How can a binder grip a mostly greasy helical surface without mishandling the charged groups around it? That is the problem posed by this site on a ParB/Sulfiredoxin domain-containing protein from Microbacteriaceae. The structures and binding changes described here come from computation, not from observation.

The target sequence is: MLWHPDPAAHDYDAAASYLALTIRAKDARRIADRLRAAKSTSFKAKDILRASALPLLPRDNPDVAKQLGRIAVGEPLSPCLIVRGDLAGGRPAQIADGYHRVCASNYIDEDADIPVRIVGL

The starting binder, a nanobody, is: QVQLQESGGGLVQTGGSLRLSCKASGRTDSIYLMAWSRQAPGKQREFVASIFLDEGSTYYSGSVKGRFTVSRDNAKETVYLQMNDLKPEDSAVYYCAALGLRFSGGSAKMVRYWGRGTQVTVSS

Here is the predicted structure of the unmutated complex.
Amino acid sequence: MLWHPDPAAHDYDAAASYLALTIRAKDARRIADRLRAAKSTSFKAKDILRASALPLLPRDNPDVAKQLGRIAVGEPLSPCLIVRGDLAGGRPAQIADGYHRVCASNYIDEDADIPVRIVGL
Amino acid sequence: QVQLQESGGGLVQTGGSLRLSCKASGRTDSIYLMAWSRQAPGKQREFVASIFLDEGSTYYSGSVKGRFTVSRDNAKETVYLQMNDLKPEDSAVYYCAALGLRFSGGSAKMVRYWGRGTQVTVSS
Repeated sequence: MLWHPDPAAHDYDAAASYLALTIRAKDARRIADRLRAAKSTSFKAKDILRASALPLLPRDNPDVAKQLGRIAVGEPLSPCLIVRGDLAGGRPAQIADGYHRVCASNYIDEDADIPVRIVGL
Repeated sequence: QVQLQESGGGLVQTGGSLRLSCKASGRTDSIYLMAWSRQAPGKQREFVASIFLDEGSTYYSGSVKGRFTVSRDNAKETVYLQMNDLKPEDSAVYYCAALGLRFSGGSAKMVRYWGRGTQVTVSS
């Protein structure tokens, strides 16, 4: 499974838009800027889903299926953007961009490492 | 091992139609998705369409949606790409790909298979 080395520029905008549903828009943009500056790391698809308290979406979900088709033809995927959770405070991780890519990757190989950029809130 | 063989390419005029076939052979029972991609000279390979072999759901790139239809014949282990209203920008080598699952040590692993491609040329 191929991954771009860095997220696309528009992925940070998508992450900011997602975060702005729950925090102020200027704070969401600040987090997206910190994600842009963060170093790459990796986590397993199954661990990302569990830490985010999100379900594995079915293969026939339109956006998951789109990612599976891209994997089949060898198009690289963009790394995911994550806001770190707080276990002691009960806040799950947030997949600010890449939830469908996490699901698609899990169907391909549940132990596959997904490249991510991750920052605290 | 799975082998994929594309056929049905050729020369067609703008506005015309072609149907591509991709026949899978070998250990095909583990394949759950087949897809078409294309590559024009000097350009990157791009996704065209995909189909799930178990339930038949289909997905298309925006550039071909409404003009192309992917379908399957599981008895013949063949997937088709019906291309209508062809345009010069559709000229490319079209490749078939498949995703299968292989179970090892209690884990499922992805296996990808590739065809050799078939040329489609759309004249103005």

Residues are numbered sequentially along each chain, not by an antibody scheme. The target's helix presents Ala65, Leu68, Gly69, Ile71, Ala72 and Val73, with Arg59 and Asp60 on a neighbouring loop and Tyr107 and Ile108 on another helix. The starting design is the first lead, and each round is compared with the current lead.

Does the p.Ala108Pro variant outperform the current lead at binding?

Prediction: No, they perform alike. The binder's Ala108, in CDR3, only grazes the target's Ile108 and Asp109, and proline makes no lasting contact. The binder's Phe52 also loses touch with target Ala65. Position 108 seems to contribute little, and alanine stays.

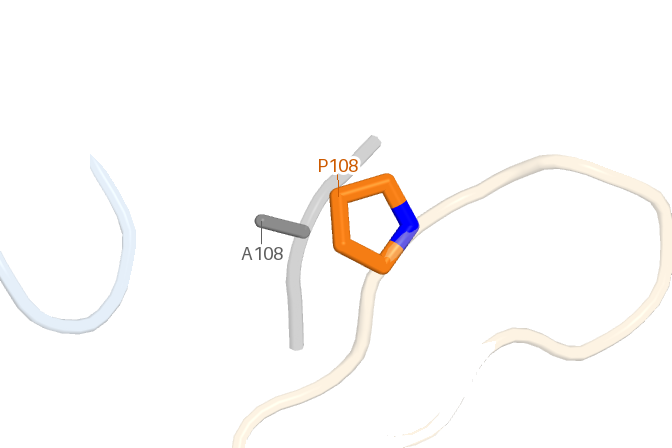
The p.Ala108Pro site, with the old binder laid onto the new pose, shows the old side chain in gray and the new in orange; target residues, blue in these close-ups, are too distant to appear. These views use one predicted model apiece and draw its polar contacts as dashes; the text follows the consensus of the predictions, so the two can differ.

Would p.Ala35Leu make a stronger or a weaker candidate for binding?

Prediction: Weaker, it seems. The binder's Ala35, in CDR1, lightly brushes target Gly69, Ala72 and Val73. With leucine, no reliable arrangement of the complex emerges. What looks like room to fill may be too tight for a larger side chain.

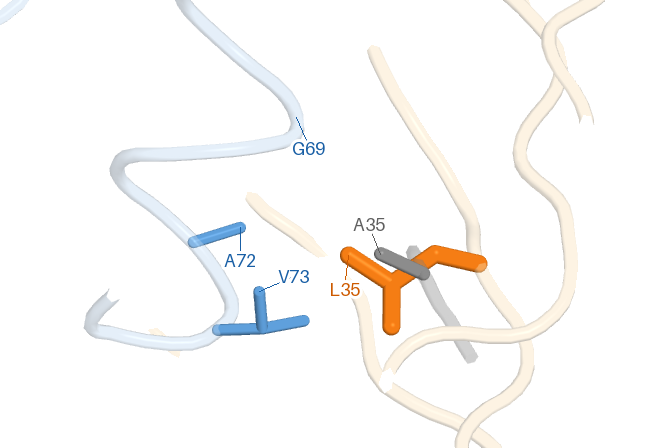
The p.Ala35Leu substitution is shown with target Gly69, Ala72 and Val73.

Is binding diminished in the p.Phe52Leu variant?

Prediction: No, it is greatly enhanced. In CDR2, the binder's Phe52 rests on target Arg59, Ala65 and Leu68, whereas leucine rests on Arg59 and Asp60. The binder's Leu33 also gains contact with target Gly69. A smaller, more flexible hydrophobic group may let the binder settle closer to the helix. This variant becomes the current lead.

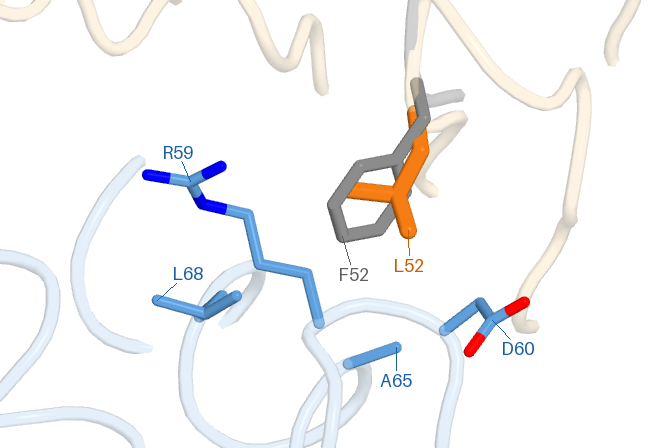
The p.Phe52Leu substitution is shown with target Arg59, Asp60, Ala65 and Leu68.

True or false: does p.Leu99Phe weaken binding?

Prediction: True, and by a wide margin. The binder's Leu99, in CDR3, lies against target Ala72. Phenylalanine reaches Ile71 and Ile108 too, while the binder's Phe47 and Ala97 gain contacts with target Arg70 and Ala72. These additions do not explain the loss, and they warn that touching more need not mean fitting better.

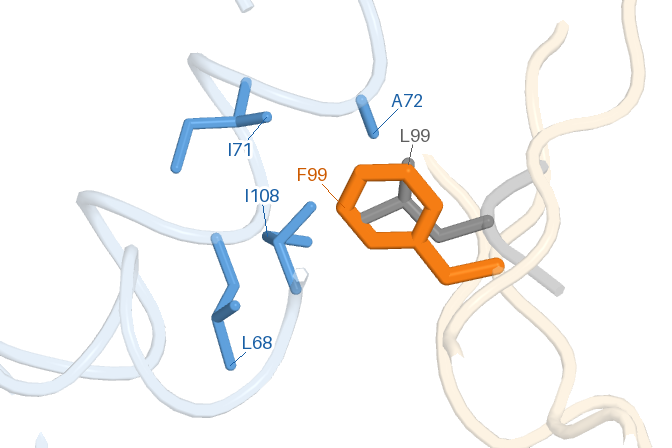
The p.Leu99Phe substitution is shown with target Leu68, Ile71, Ala72 and Ile108.

Does the p.Ala35Thr variant hold the target more tightly?

Prediction: Seemingly not; its grip loosens sharply. Replacing the binder's alanine beside target Gly69, Ala72 and Val73 again leaves the docking uncertain. Threonine is smaller than leucine, but it branches close to the backbone and carries a hydroxyl, both probably awkward against this close, nonpolar surface.

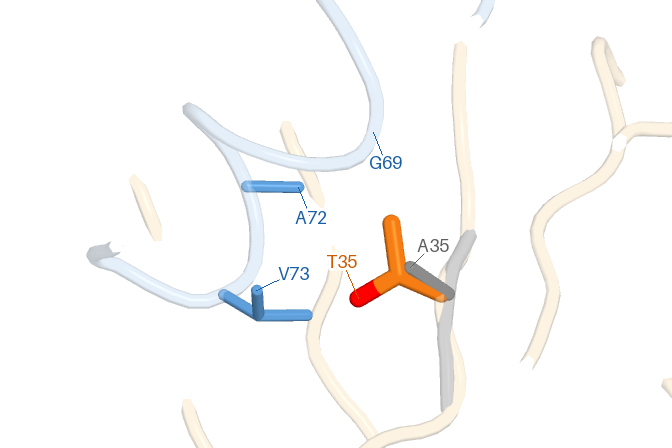
The p.Ala35Thr variant is laid onto the earlier pose, beside target Gly69, Ala72 and Val73.

What does p.Arg112Trp do to binding?

Prediction: It impairs binding severely. The binder's Arg112, in CDR3, hydrogen-bonds to the backbone of target Ile71 and leans on Ala72. With tryptophan, the complex cannot be placed with confidence. A rigid ring probably cannot copy arginine's long reach to the exposed carbonyls near the end of a helix.

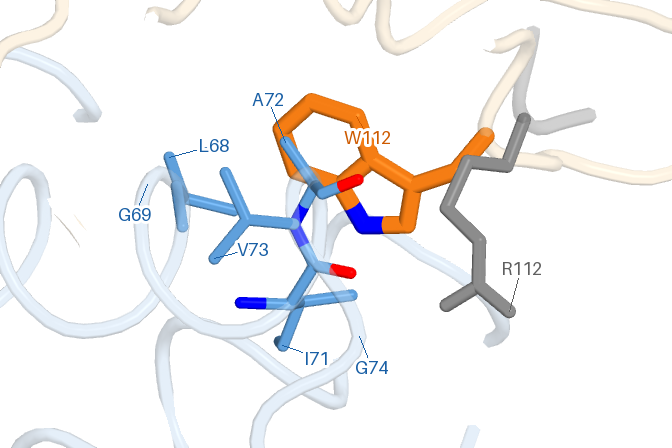
The p.Arg112Trp variant is laid onto the earlier pose, near target Leu68, Gly69 and Ile71 through Gly74.

Does the p.Leu99His variant outperform the current lead?

Prediction: No, it underperforms badly. The binder's leucine covers target Ala72, while histidine yields no dependable pose. Histidine is more polar than phenylalanine, but both are flat rings, so shape may be their shared difficulty.

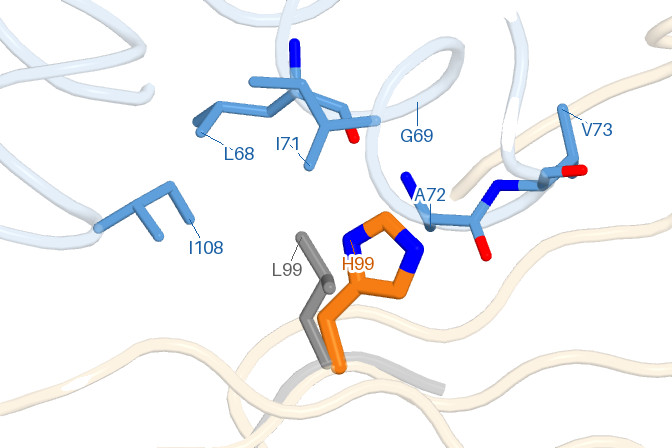
The p.Leu99His variant is laid onto the earlier pose, near target Leu68, Gly69, Ile71, Ala72, Val73 and Ile108.

Would p.Arg112Glu make a stronger or a weaker candidate?

Prediction: Far weaker, it seems. No convincing complex forms in the model. Glutamate cannot donate the hydrogen bond that the binder's arginine offers target Ile71, and negative charge is poorly suited to a helix's carboxyl end. Together with the tryptophan result, this suggests a specific need for arginine's reach and donor groups.

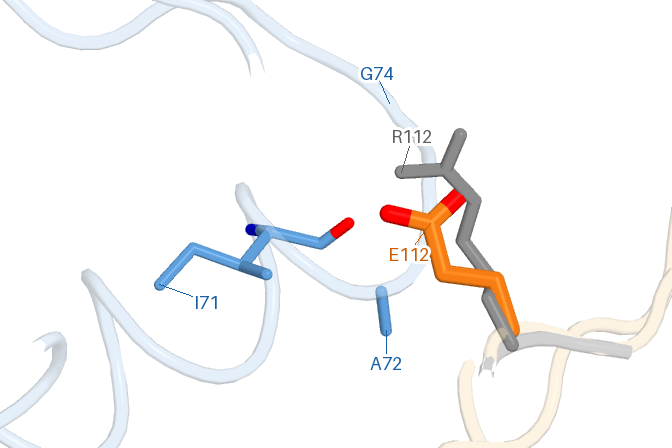
The p.Arg112Glu variant is laid onto the earlier pose, beside target Ile71, Ala72 and Gly74.

Is binding diminished in the p.Leu33Ile/p.Ala35Asn variant?

Prediction: Yes, greatly diminished. In CDR1, the binder's Leu33 sits on target Leu68 and Gly69, and Ala35 skims the same helix. Shifting the branch point of one and making the other larger and polar leaves the pose unresolved. Neither substitution can be blamed alone, although asparagine fits the pattern of crowding at position 35.

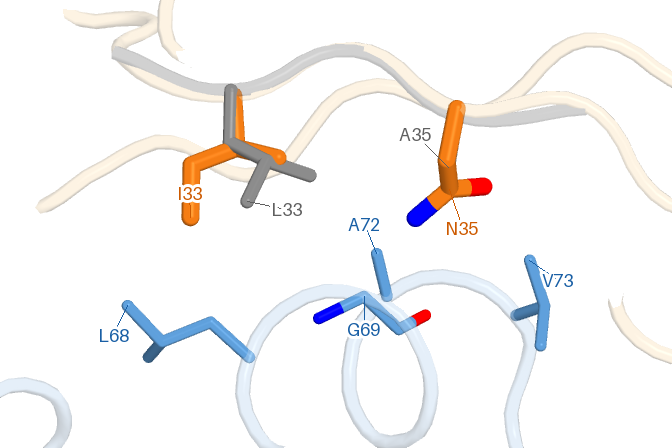
The p.Leu33Ile/p.Ala35Asn variant is laid onto the earlier pose, near target Leu68, Gly69, Ala72 and Val73.

True or false: does p.Ser107Asn weaken binding?

Prediction: False, it strengthens binding. Neither residue at this CDR3 position keeps a contact with the target, so direct contacts offer no explanation. Elsewhere, the binder's Tyr32 gains a hydrogen bond to the target's Asp60 backbone, Phe47 meets target Arg70, and Met110 trades target Ile108 for Arg59. Asparagine may act through the shape of the loop. The variant becomes the current lead.

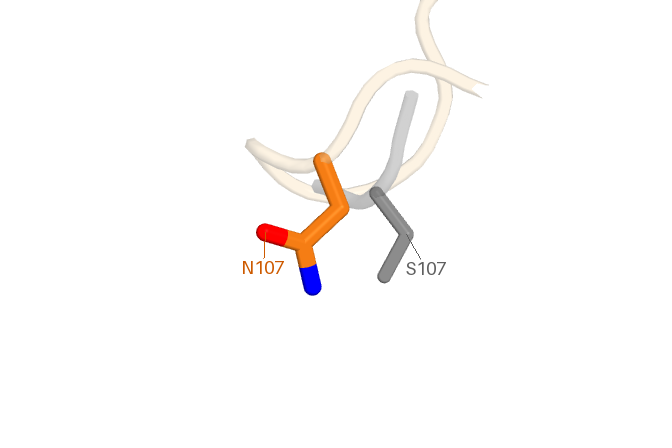
The p.Ser107Asn site is shown with the old binder laid onto the new pose and no target residue near enough to draw.

Does the p.Leu33Phe variant hold the target more tightly?

Prediction: Seemingly not; its grip is much looser. The binder's leucine fits against target Leu68 and Gly69, but phenylalanine gives no trustworthy pose. Because glycine has no side chain, the helix backbone is close here, and a ring may prop the partners apart.

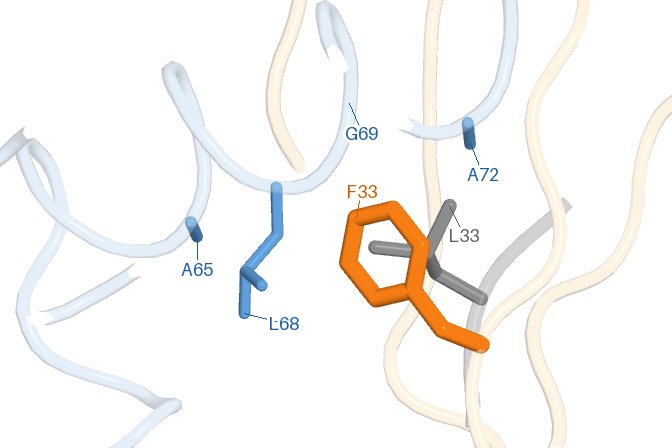
The p.Leu33Phe substitution is shown with target Ala65, Leu68, Gly69 and Ala72.

What does p.Tyr32Leu/p.Ala97Leu do to binding?

Prediction: It impairs binding heavily. The binder's Tyr32, in CDR1, rests on target Arg59 and hydrogen-bonds to the backbones of Arg59 and Asp60; leucine keeps only the packing. In CDR3, Leu97 touches target Ala72 and Val73, just as alanine does. Other contacts shift, including a new salt bridge from the binder's Glu55 to target Arg59. Loss of the ring and its bonds, crowding at position 97, or both could be responsible.

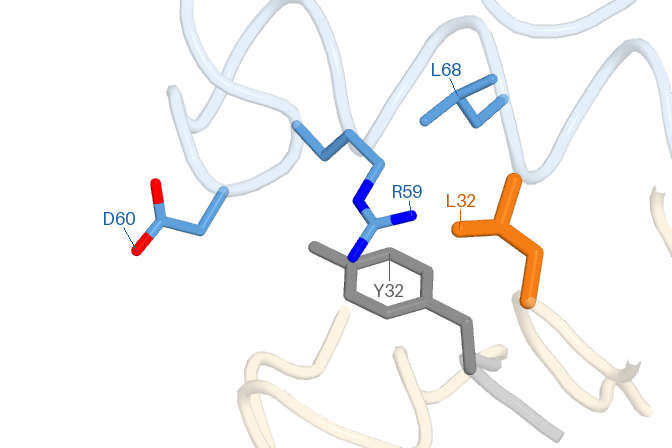
The p.Tyr32Leu substitution is shown with target Arg59, Asp60 and Leu68.

Does p.Leu99Phe, made on the lead that carries Asn107, outperform that lead?

Prediction: No, it falls far short. The binder's Leu99 now nestles among target Leu68, Ala72 and Ile108, and with phenylalanine the binding mode becomes uncertain. The same result in two backgrounds supports the idea that this hollow suits a branched aliphatic chain better than a ring.

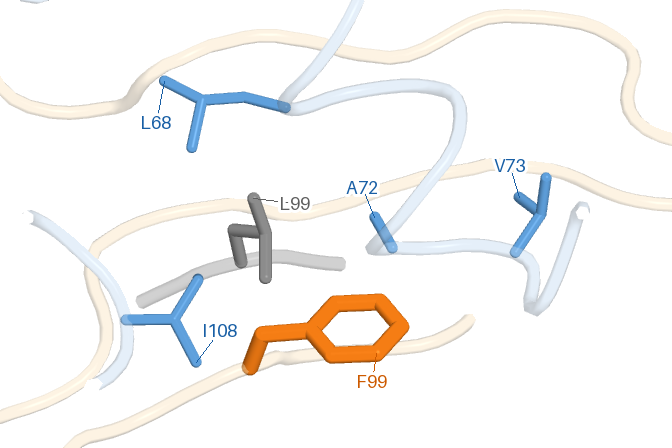
The p.Leu99Phe substitution is shown with target Leu68, Ala72, Val73 and Ile108.

Would p.Leu101Tyr make a stronger or a weaker candidate?

Prediction: Neither; it seems equivalent. The binder's Leu101, in CDR3, hardly reaches target Arg59, while tyrosine lies against it. Aromatic rings often pair well with arginine, but this contact may be too peripheral to matter. Leucine stays.

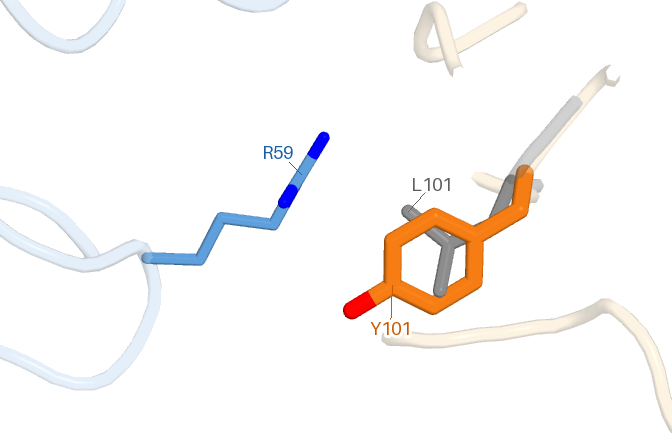
The p.Leu101Tyr substitution is shown with target Arg59.

Is binding diminished in the p.Tyr32Trp/p.Met110Val variant?

Prediction: No, it is enhanced. The binder's Trp32 gives up tyrosine's backbone hydrogen bonds but spans target Arg59 and Leu68. In CDR3, Met110 touches target Arg59, Leu68 and Tyr107, with a backbone hydrogen bond to the last; valine instead sits on Ile108. The binder's Glu55 forms a salt bridge with target Arg59, and its Tyr59 bonds to the target's Asp60 backbone. The larger ring may occupy space that methionine vacates, though the credit cannot be divided. Both substitutions enter the current lead.

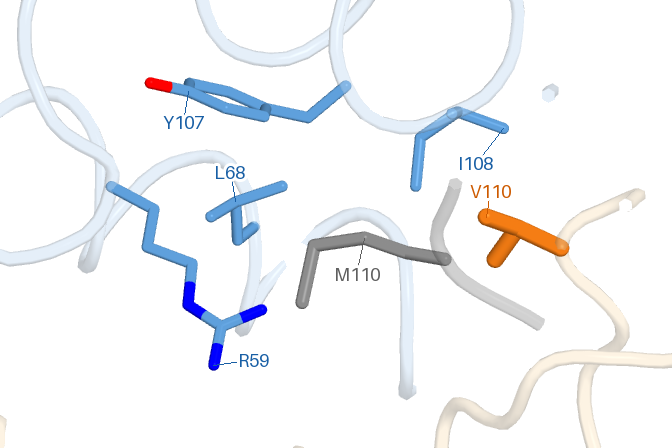
The p.Met110Val substitution is shown with target Arg59, Leu68, Tyr107 and Ile108.

True or false: does p.Val110Thr weaken binding?

Prediction: False; binding barely shifts. Similar in shape to valine, the binder's threonine keeps the contact with target Ile108 and adds hydrogen bonds to the backbones of Tyr107 and Ile108. Meanwhile, the binder's Tyr59 loses its bond to target Asp60. The new bonds may only offset that loss and the cost of shedding water. Valine stays.

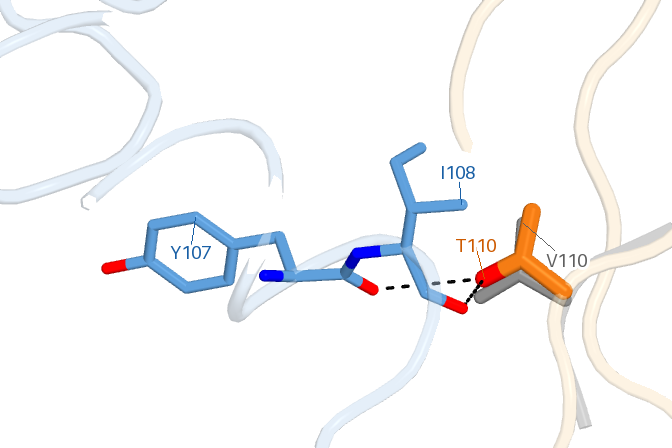
The p.Val110Thr substitution is shown with target Tyr107 and Ile108.

Does the p.Tyr59Thr variant hold the target more tightly?

Prediction: Seemingly yes. In CDR2, the binder's Tyr59 hydrogen-bonds to the backbone of target Asp60 and covers Pro62 and Ala65. Threonine drops that bond and touches Ala65 and Lys66, while the binder's Glu55 gains packing against target Arg59. A compact side chain may let CDR2 seat more comfortably. This variant becomes the current lead.

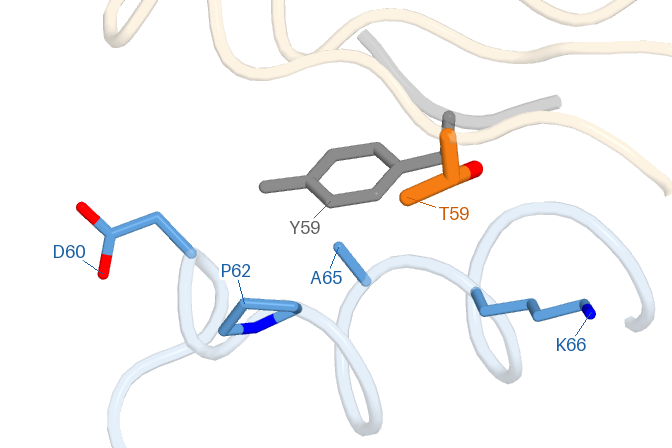
The p.Tyr59Thr substitution is shown with target Asp60, Pro62, Ala65 and Lys66.

What does p.Leu52Ala do to binding?

Prediction: It impairs binding sharply. The binder's Leu52 presses on target Arg59 and Asp60, whereas alanine keeps no stable contact. The binder's Asp54 and Glu55 both lose their salt bridges to target Arg59, and Glu55 ends up near the like-charged Asp60. Position 52 apparently needs enough bulk to support this network, though less than phenylalanine brings.

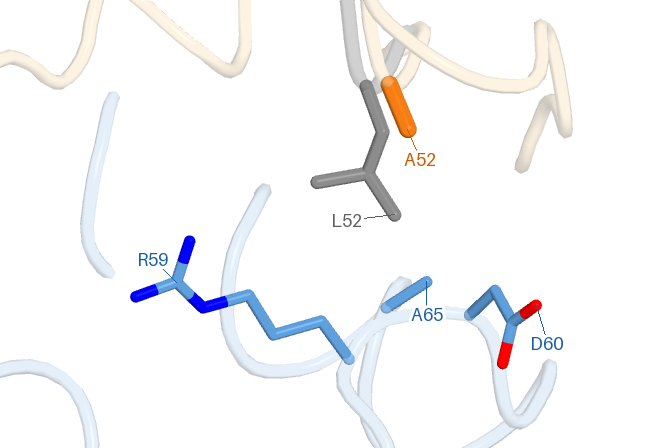
The p.Leu52Ala substitution is shown with target Arg59, Asp60 and Ala65.

The best design overall carries p.Tyr32Trp/p.Phe52Leu/p.Tyr59Thr/p.Ser107Asn/p.Met110Val. It has a confidently modelled interface and is predicted to bind far better than the starting nanobody.

Its sequence is: QVQLQESGGGLVQTGGSLRLSCKASGRTDSIWLMAWSRQAPGKQREFVASILLDEGSTTYSGSVKGRFTVSRDNAKETVYLQMNDLKPEDSAVYYCAALGLRFSGGNAKVVRYWGRGTQVTVSS

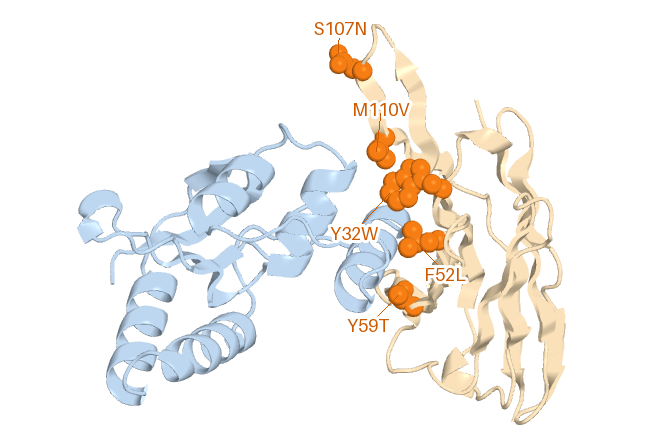
The whole final complex shows the target in pale blue and the binder in pale orange, with side chains that differ from the start as orange spheres.

What, then, does this target want? Along its helix from Leu68 to Val73, the predictions favor a close, largely nonpolar fit: leucines at binder positions 33 and 99 and alanine at 35, with the retained Ala97 and framework Ser37, Phe47 and Trp114 around target Val73. At the helix end, they favor the binder's Arg112, bonding to the backbones of target Ile71 and Ala72.

Around target Arg59, they favor a medium-sized leucine at binder position 52, with Asp54 and Glu55 supplying salt bridges. The binder's Trp32 and Val110 are favored as a pair, covering target Arg59, Leu68 and Ile108, and threonine serves about equally at 110. A compact threonine suits binder position 59, and asparagine at 107 appears to help indirectly.

The predictions argue against rings at binder positions 33 and 99, enlarging Ala35, shrinking Leu52 to alanine, and trading Arg112 for an aromatic or acidic residue. Throughout, they favor side chains that match the available space over those that merely add contacts or hydrogen bonds.